Nanobody variants against a bacterial DUF4364 family protein

Target, DUF4364 family protein: MIIPNKVVSYKESIIFKMLKIISLKSERRISINDLYKKVSKFYDSIDEFIYSLDTLYLLNCIDVDFDKGEVIYANRD

Starting nanobody, numbered sequentially along the chain: QLQLVESGGGLVQAGGSMRLSCAASRNLSPYPVGWHRQAPGKQRELVAKIYLEITEYADSVKGRFTISRDNTKNTVYLQMNSLKVEDTAVYYCAATHSRTGETYWGQGTQVTVSS

A model of the two together, with the target as the first chain:
């Protein structure tokens, strides 16, 4: 689990990386493959990306449609 | 509660190919699934990982190994090409519950590459 712990490391923090996923919420729905292609340069590993999705799900910012492989952004967040 | 069973291992000559299978007792789509290997006297290392359609590989196997999934069979595969003696190991399938962090391991399948 990555938690911001220093100002110098902010761009490497999981919170910064999660905001990159949220920045695409105008798409309403986006395939996970397309999402990862757009944000992968900010991530060190697929594990960080998966953790970001899980955290956003727990915060009610997204849902994941596993059958279609899509992220669905919540209407208000 | 998730059960994983590896199969497909065995003896193969260097330069050969082999496909491992990881069959699950239920749908693997919500789980990141990885193949790991452990050679005698070494630590277990991640070889390849798949989450939905996103894949990631260890540098030592890039271009030679391909991880894939068949959603209709609840199965994840590892296609191993251009095998080397140093690929000899027990290969384990692992799935991680993304919310709890709980990892489910198979019992492993031996891969032996002879020169």
């Amino acid at each position: 689990m990555i938690i911001p712990n220093k100002v110098v490391s902010y761009k490497e923090s999981i919170i910064f990386k999660m905001l990159k996923i949220i920045s695409l919420k105008s798409e309403r729905r986006i395939s996970i493959n397309d999402l990862y292609k757009k944000v992968s340069k900010f991530y060190d590993s697929i594990d960080e990306f998966i953790y970001s999705l899980d955290t956003l799900y727990l915060l009610n910012c997204i849902d994941v449609d596993f059958d279609k492989g899509e992220v669905i952004y919540a209407n208000r967040d | 509660q998730l059960q994983l069973v590896e199969s497909g291992g065995g003896l193969v000559q260097a330069g050969g190919s082999m496909r491992l299978s990881c069959a699950a007792s239920r749908n693997l789509s919500p789980y990141p699934v990885g193949w790991h290997r452990q050679a005698p006297g070494k630590q277990r290392e991640l070889v390849a990982k798949i989450y939905l359609e996103i894949t990631e590989y260890a540098d030592s196997v890039k271009g030679r190994f391909t991880i894939s999934r068949d959603n209709t069979k609840n199965t994840v595969y590892l296609q191993m090409n251009s095998l080397k003696v140093e690929d000899t190991a027990v290969y384990y399938c692992a799935a991680t519950h993304s919310r709890t962090g709980e990892t489910y391991w198979g019992q492993g399948t031996q891969v032996t590459v002879s020169s």

Every structure and outcome described here was predicted by computation, and none was measured in an experiment.

Mutant 1. Engineered into the starting design, Y51S was predicted to loosen binding. In the binder's CDR2, Tyr51 had rested against the target's Ile50. Serine could not be placed reliably, so its contacts were unknown, but it was probably too small and polar to replace the ring on that hydrophobic surface. The starting design remained the working design.

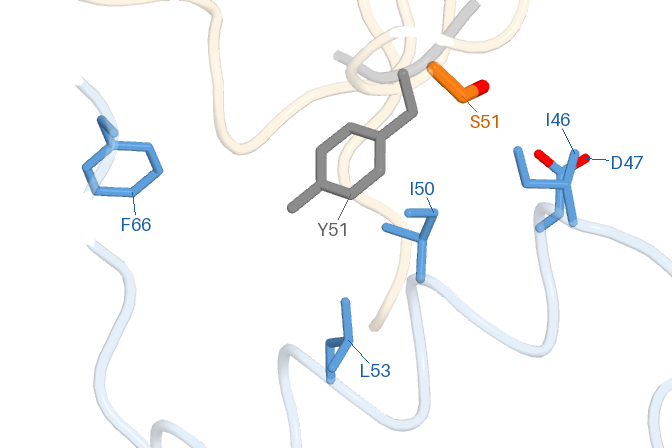
Y51S, with the old side chain in gray, the new one in orange, and target residues Ile46, Asp47, Ile50, Leu53 and Phe66 in blue. These views use one predicted model apiece and draw its polar contacts as dashes; the discussion ignores those that don't recur across predictions.

Mutant 2. Upon K49Y, the complex was predicted to form less readily. Lys49 in CDR2 had lain against the target's Ile46 and formed a salt bridge with its Asp47. The tyrosine's position was uncertain, but a neutral side chain could not have kept that charge pair, a plausible cause of the loss. Lysine stayed.

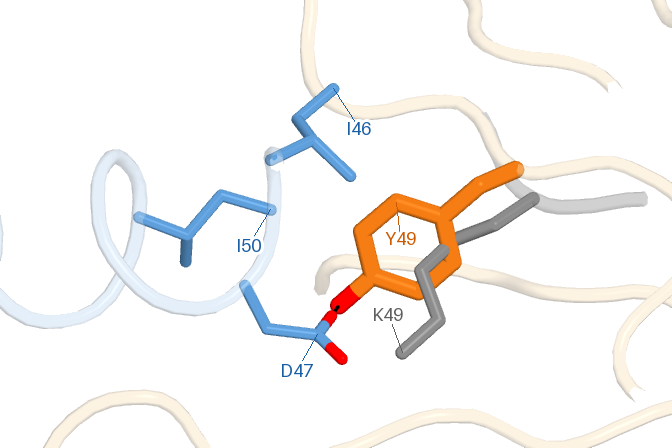
K49Y beside target residues Ile46, Asp47 and Ile50.

Mutant 3. When the binder carried L52F, its predicted affinity rose sharply. Leu52 in CDR2 had touched the target's Ile32 and Phe66. Phenylalanine kept both and reached Gly69, while the binder's neighboring Glu53 gained backbone and side-chain hydrogen bonds to the target's Asn33. The larger ring probably filled the site better and helped seat the loop. This mutant became the working design.

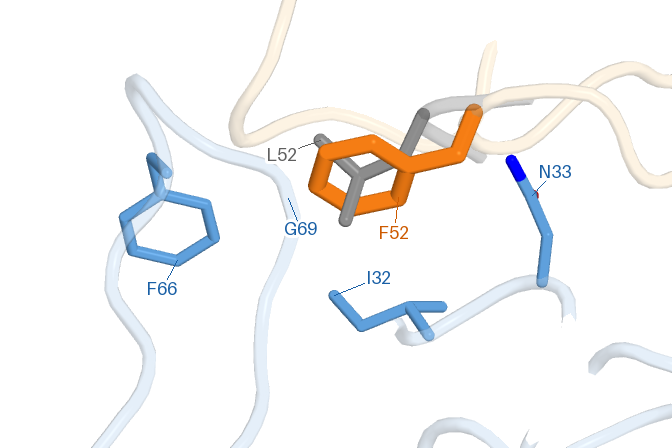
L52F among target residues Ile32, Asn33, Phe66 and Gly69.

Mutant 4. Modeling suggested that, upon S29N, the binder gained affinity. Ser29 in CDR1 had only grazed the target's Phe66, whereas asparagine settled against that residue and hydrogen-bonded to its backbone. The longer amide side chain apparently spanned a gap that the hydroxyl could not. S29N joined L52F in the working design.

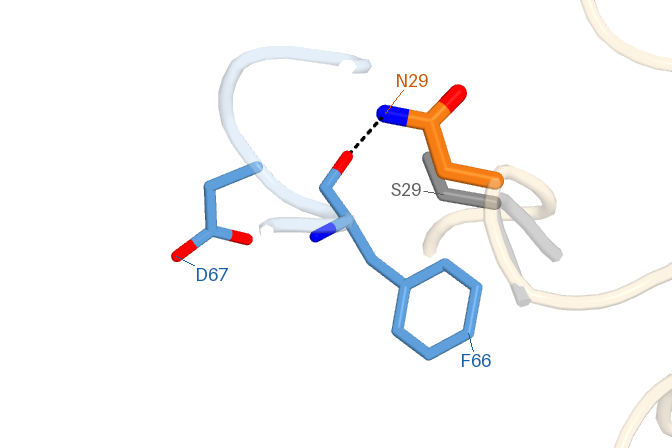
S29N next to target residues Phe66 and Asp67.

Mutant 5. The E56V edit greatly weakened predicted affinity. Glu56 in CDR2 had contacted the target's Ser45 and Ile46 and hydrogen-bonded to the Ile46 backbone. Valine, whose side chain cannot make that bond, kept only the packing against Ile46. The binder's Asn29 and Arg99 also lost their packing against the target's Phe66, suggesting a wider shift in the fit. The edit was dropped.

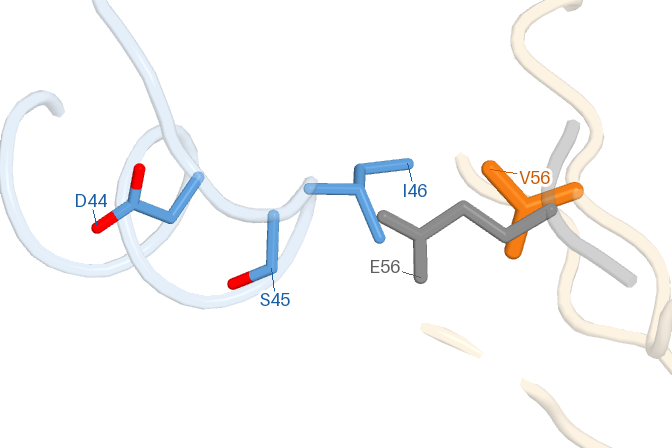
E56V near target residues Asp44, Ser45 and Ile46.

Mutant 6. Introduced into the working design, Y51F roughly preserved predicted binding. Like tyrosine, phenylalanine at this CDR2 position met the target's Ile50, and it also touched Ile32. Set beside the serine result, this suggested that the ring mattered and the hydroxyl was dispensable. With no clear gain, Tyr51 was retained.

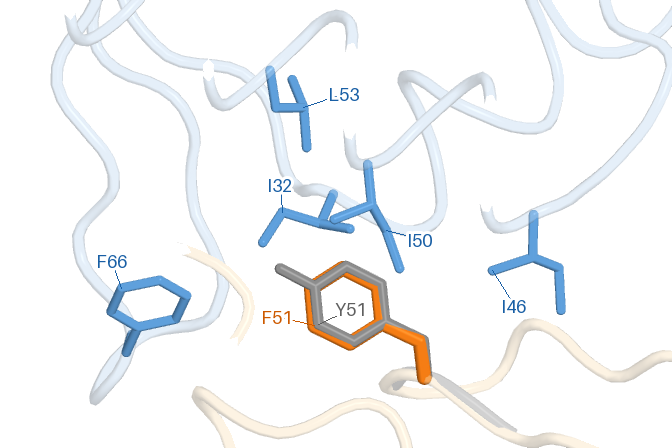
Y51F with target residues Ile32, Ile46, Ile50, Leu53 and Phe66.

Mutant 7. Upon E56Y, the complex was expected to form less readily. Tyrosine still leaned on the target's Ile46 but lacked glutamate's contact with Ser45 and its hydrogen bond to the Ile46 backbone. Although tyrosine has a hydroxyl, its rigid ring presumably could not deliver it to where the carboxylate had been. Glu56 stayed in CDR2.

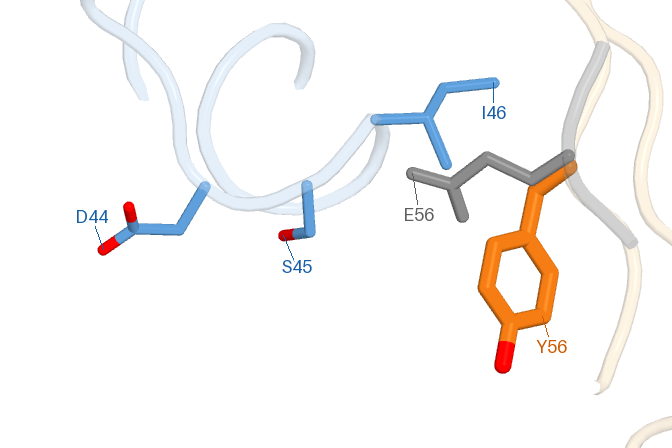
E56Y alongside target residues Asp44, Ser45 and Ile46.

Mutant 8. When the binder carried R99Q, its computed affinity held about steady. In the working design, Arg99 of CDR3 lay against the target's Tyr57 and Phe66 and formed a salt bridge with Asp63. Glutamine kept the aromatic contacts without the bridge, which implied that this charge pair added little. Arginine was left in place.

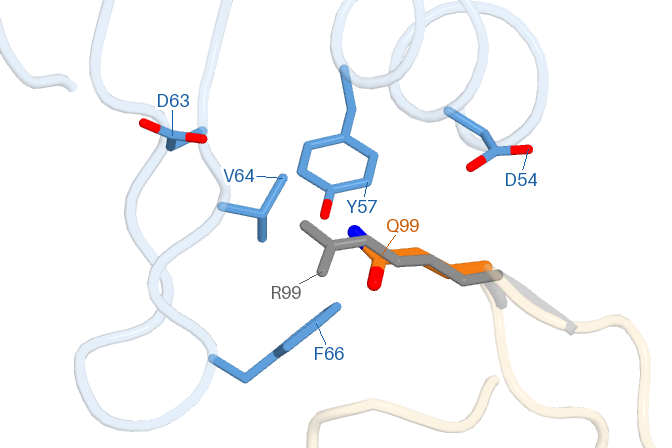
R99Q with target residues Asp54, Tyr57, Asp63, Val64 and Phe66.

Mutant 9. As for E56T, it weakened predicted affinity. Threonine maintained contact with the target's Ile46, but the Ser45 contact and the bond to the Ile46 backbone again disappeared. A short polar side chain was seemingly no substitute for glutamate's reach from CDR2, and the working design was unchanged.

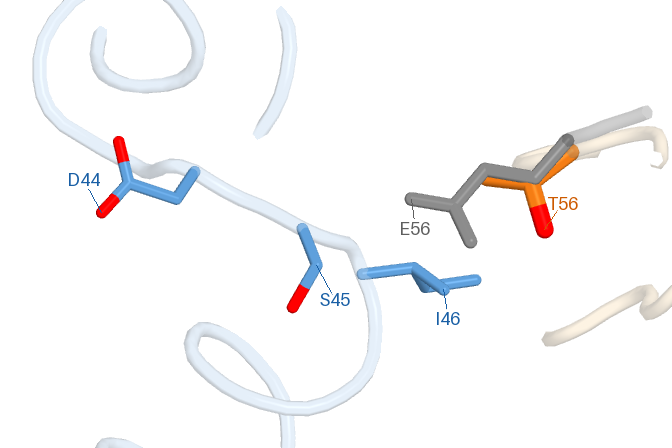
E56T beside target residues Asp44, Ser45 and Ile46.

Mutant 10. Built into the working design, K49P loosened modeled binding. Proline still touched the target's Ile46 but gave up the salt bridge to Asp47. Loss of the positive charge could explain both this result and K49Y, although proline may also have strained the CDR2 backbone. Lys49 was kept.

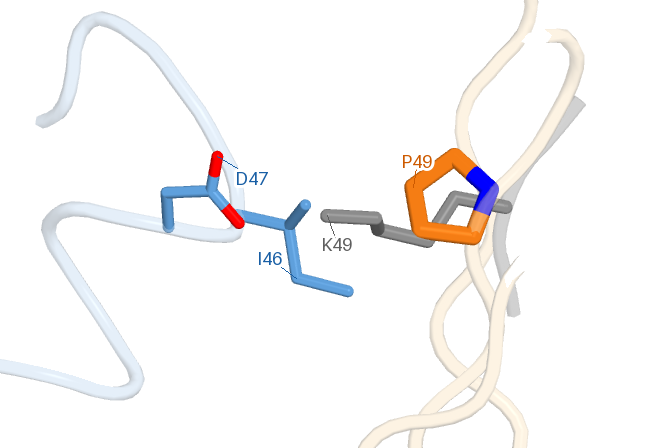
K49P next to target residues Ile46 and Asp47.

Mutant 11. Upon F52Q, the modeled complex formed less readily. Phe52 in CDR2 had contacted the target's Ile32, Phe66 and Gly69, while glutamine reached only Ile32. The binder's Arg99 also lost its hold on Phe66. A flexible polar side chain appeared to suit this largely nonpolar patch less well than a ring, and Phe52 remained.

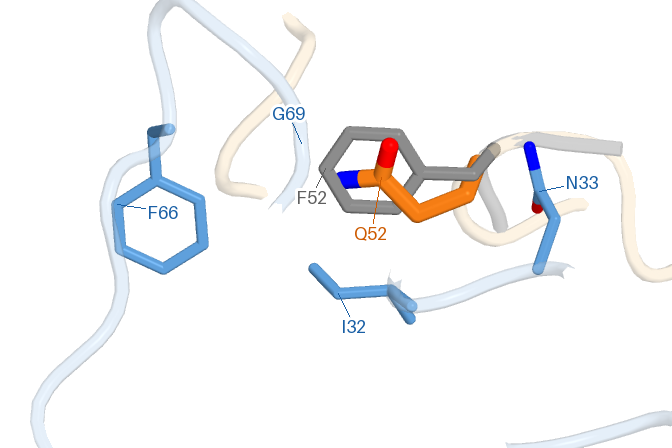
F52Q among target residues Ile32, Asn33, Phe66 and Gly69.

Mutant 12. With S98K in the binder, predicted affinity fell. Ser98 in CDR3 had only brushed the target's Ile50, Asp54 and Phe66. Lysine pressed against Ile50 and made a salt bridge with Asp54, but the binder's Asn29 and Arg99 no longer packed against Phe66. Accommodating the long side chain may have cost more than the bridge returned. Serine stayed.

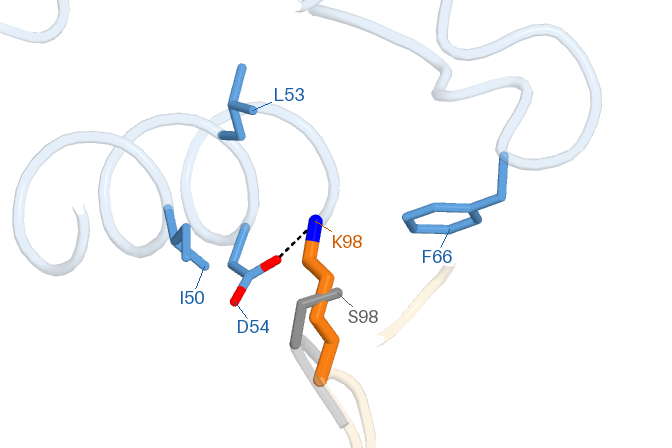
S98K near target residues Ile50, Leu53, Asp54 and Phe66.

Mutant 13. Modeling suggested that, upon R99F, the binder lost affinity. Phenylalanine at this CDR3 position retained the contacts with the target's Tyr57 and Phe66 and lost the salt bridge to Asp63. Glutamine had done the same without a clear penalty, so the contacts did not explain the decline. The edit was set aside.

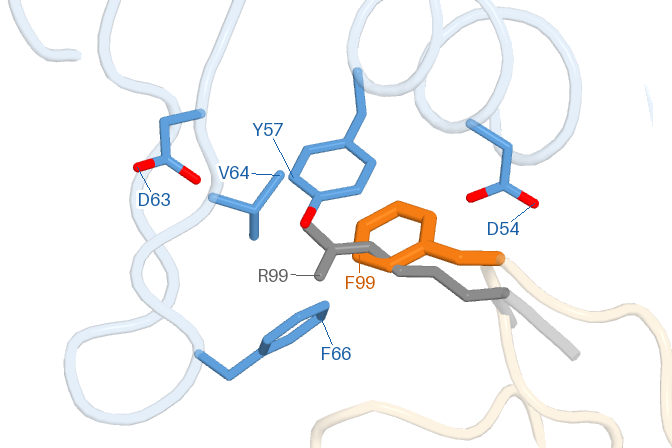
R99F with target residues Asp54, Tyr57, Asp63, Val64 and Phe66.

Mutant 14. The I54Q edit reduced computed affinity. Ile54 in CDR2 had nestled against the target's Tyr36, Ile46 and Phe49, and glutamine lost the Phe49 contact. The binder's Tyr51 picked up contacts with Ile46 and Phe49, but these apparently did not compensate for a poorer, more polar fit in the hydrophobic cluster. Ile54 was retained.

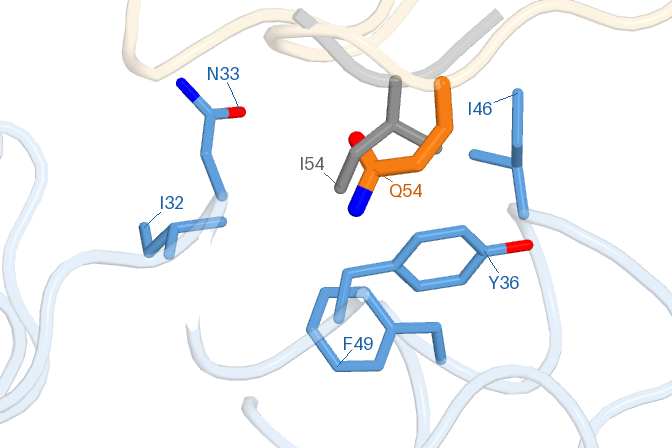
I54Q among target residues Ile32, Asn33, Tyr36, Ile46 and Phe49.

Mutant 15. Engineered into the working design, I54V was predicted to loosen binding greatly. Valine, one carbon smaller than isoleucine, kept the target's Tyr36 and Ile46 but also missed Phe49. Hydrophobicity without sufficient reach thus seemed inadequate here. The penalty may have exceeded glutamine's because the binder's Tyr51 gained nothing this time. Isoleucine again stayed.

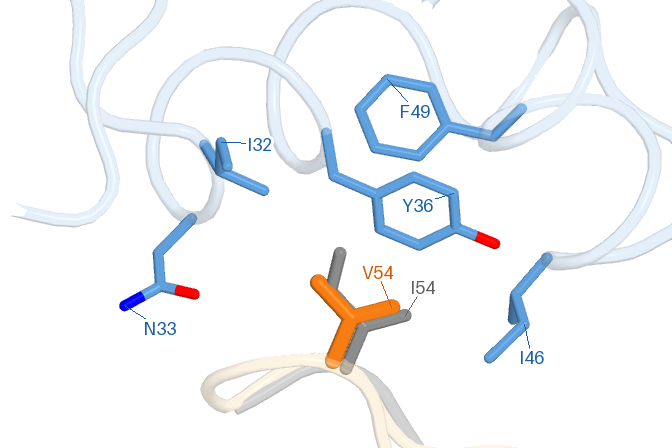
I54V beside target residues Ile32, Asn33, Tyr36, Ile46 and Phe49.

Mutant 16. Upon P32L, the complex was predicted to form more readily. Both proline and leucine at this CDR1 position touched the target's Ile50, and the only new feature was a potentially repulsive approach of the binder's Glu56 to the target's Asp47. The contacts therefore did not explain the gain, though leucine may have covered Ile50 more fully or relaxed the loop. The edit entered the working design.

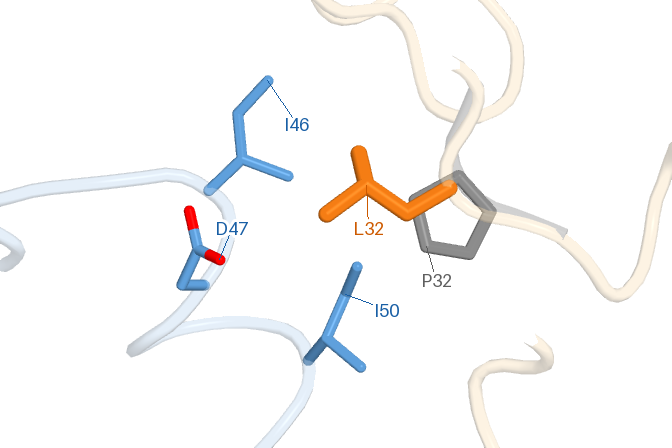
P32L near target residues Ile46, Asp47 and Ile50.

The best design overall carried S29N+P32L+L52F. Its predicted binding was far better than that of the starting design, and its interface was modeled with confidence.

Final sequence: QLQLVESGGGLVQAGGSMRLSCAASRNLNPYLVGWHRQAPGKQRELVAKIYFEITEYADSVKGRFTISRDNTKNTVYLQMNSLKVEDTAVYYCAATHSRTGETYWGQGTQVTVSS

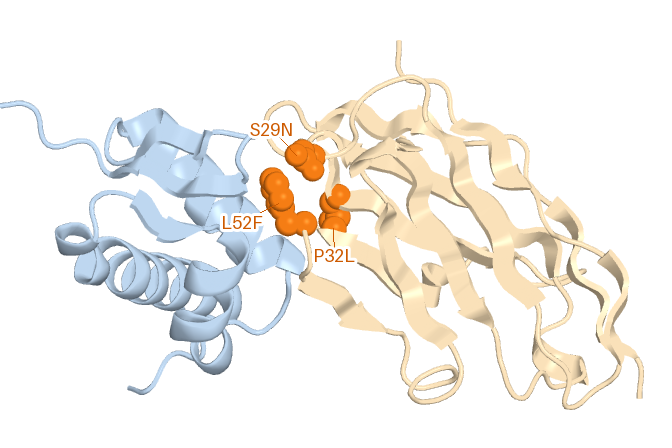
The whole final complex, with the target in pale blue, the binder in pale orange, and the side chains changed by S29N+P32L+L52F as orange spheres.

Against this target, the predictions favored a hydrophobic core supplied mainly by the binder's CDR2. Position 52 did best with phenylalanine, against the target's Ile32, Phe66 and Gly69. Position 54 called for isoleucine's reach toward the target's Tyr36, Ile46 and Phe49, and position 51 accepted either tyrosine or phenylalanine over Ile50. In CDR1, leucine was preferred to proline at position 32, also facing the target's Ile50.

Around that core, the predictions favored polar side chains able to bond to the target's backbone, namely the binder's Asn29 at Phe66 and its Glu56 at Ile46, along with a positive Lys49 opposite the target's Asp47. In CDR3, a small serine was preferred to lysine at position 98, and either arginine or glutamine served at position 99 against the target's Tyr57 and Phe66.

The predictions argued against shrinking the binder's core side chains or swapping them for serine or glutamine, against replacing Lys49 or Glu56 with the neutral residues tried, and against phenylalanine at position 99. They also gave no general reward for salt bridges: the one at position 99 appeared dispensable, and the one added at position 98 came with lost packing and weaker predicted binding.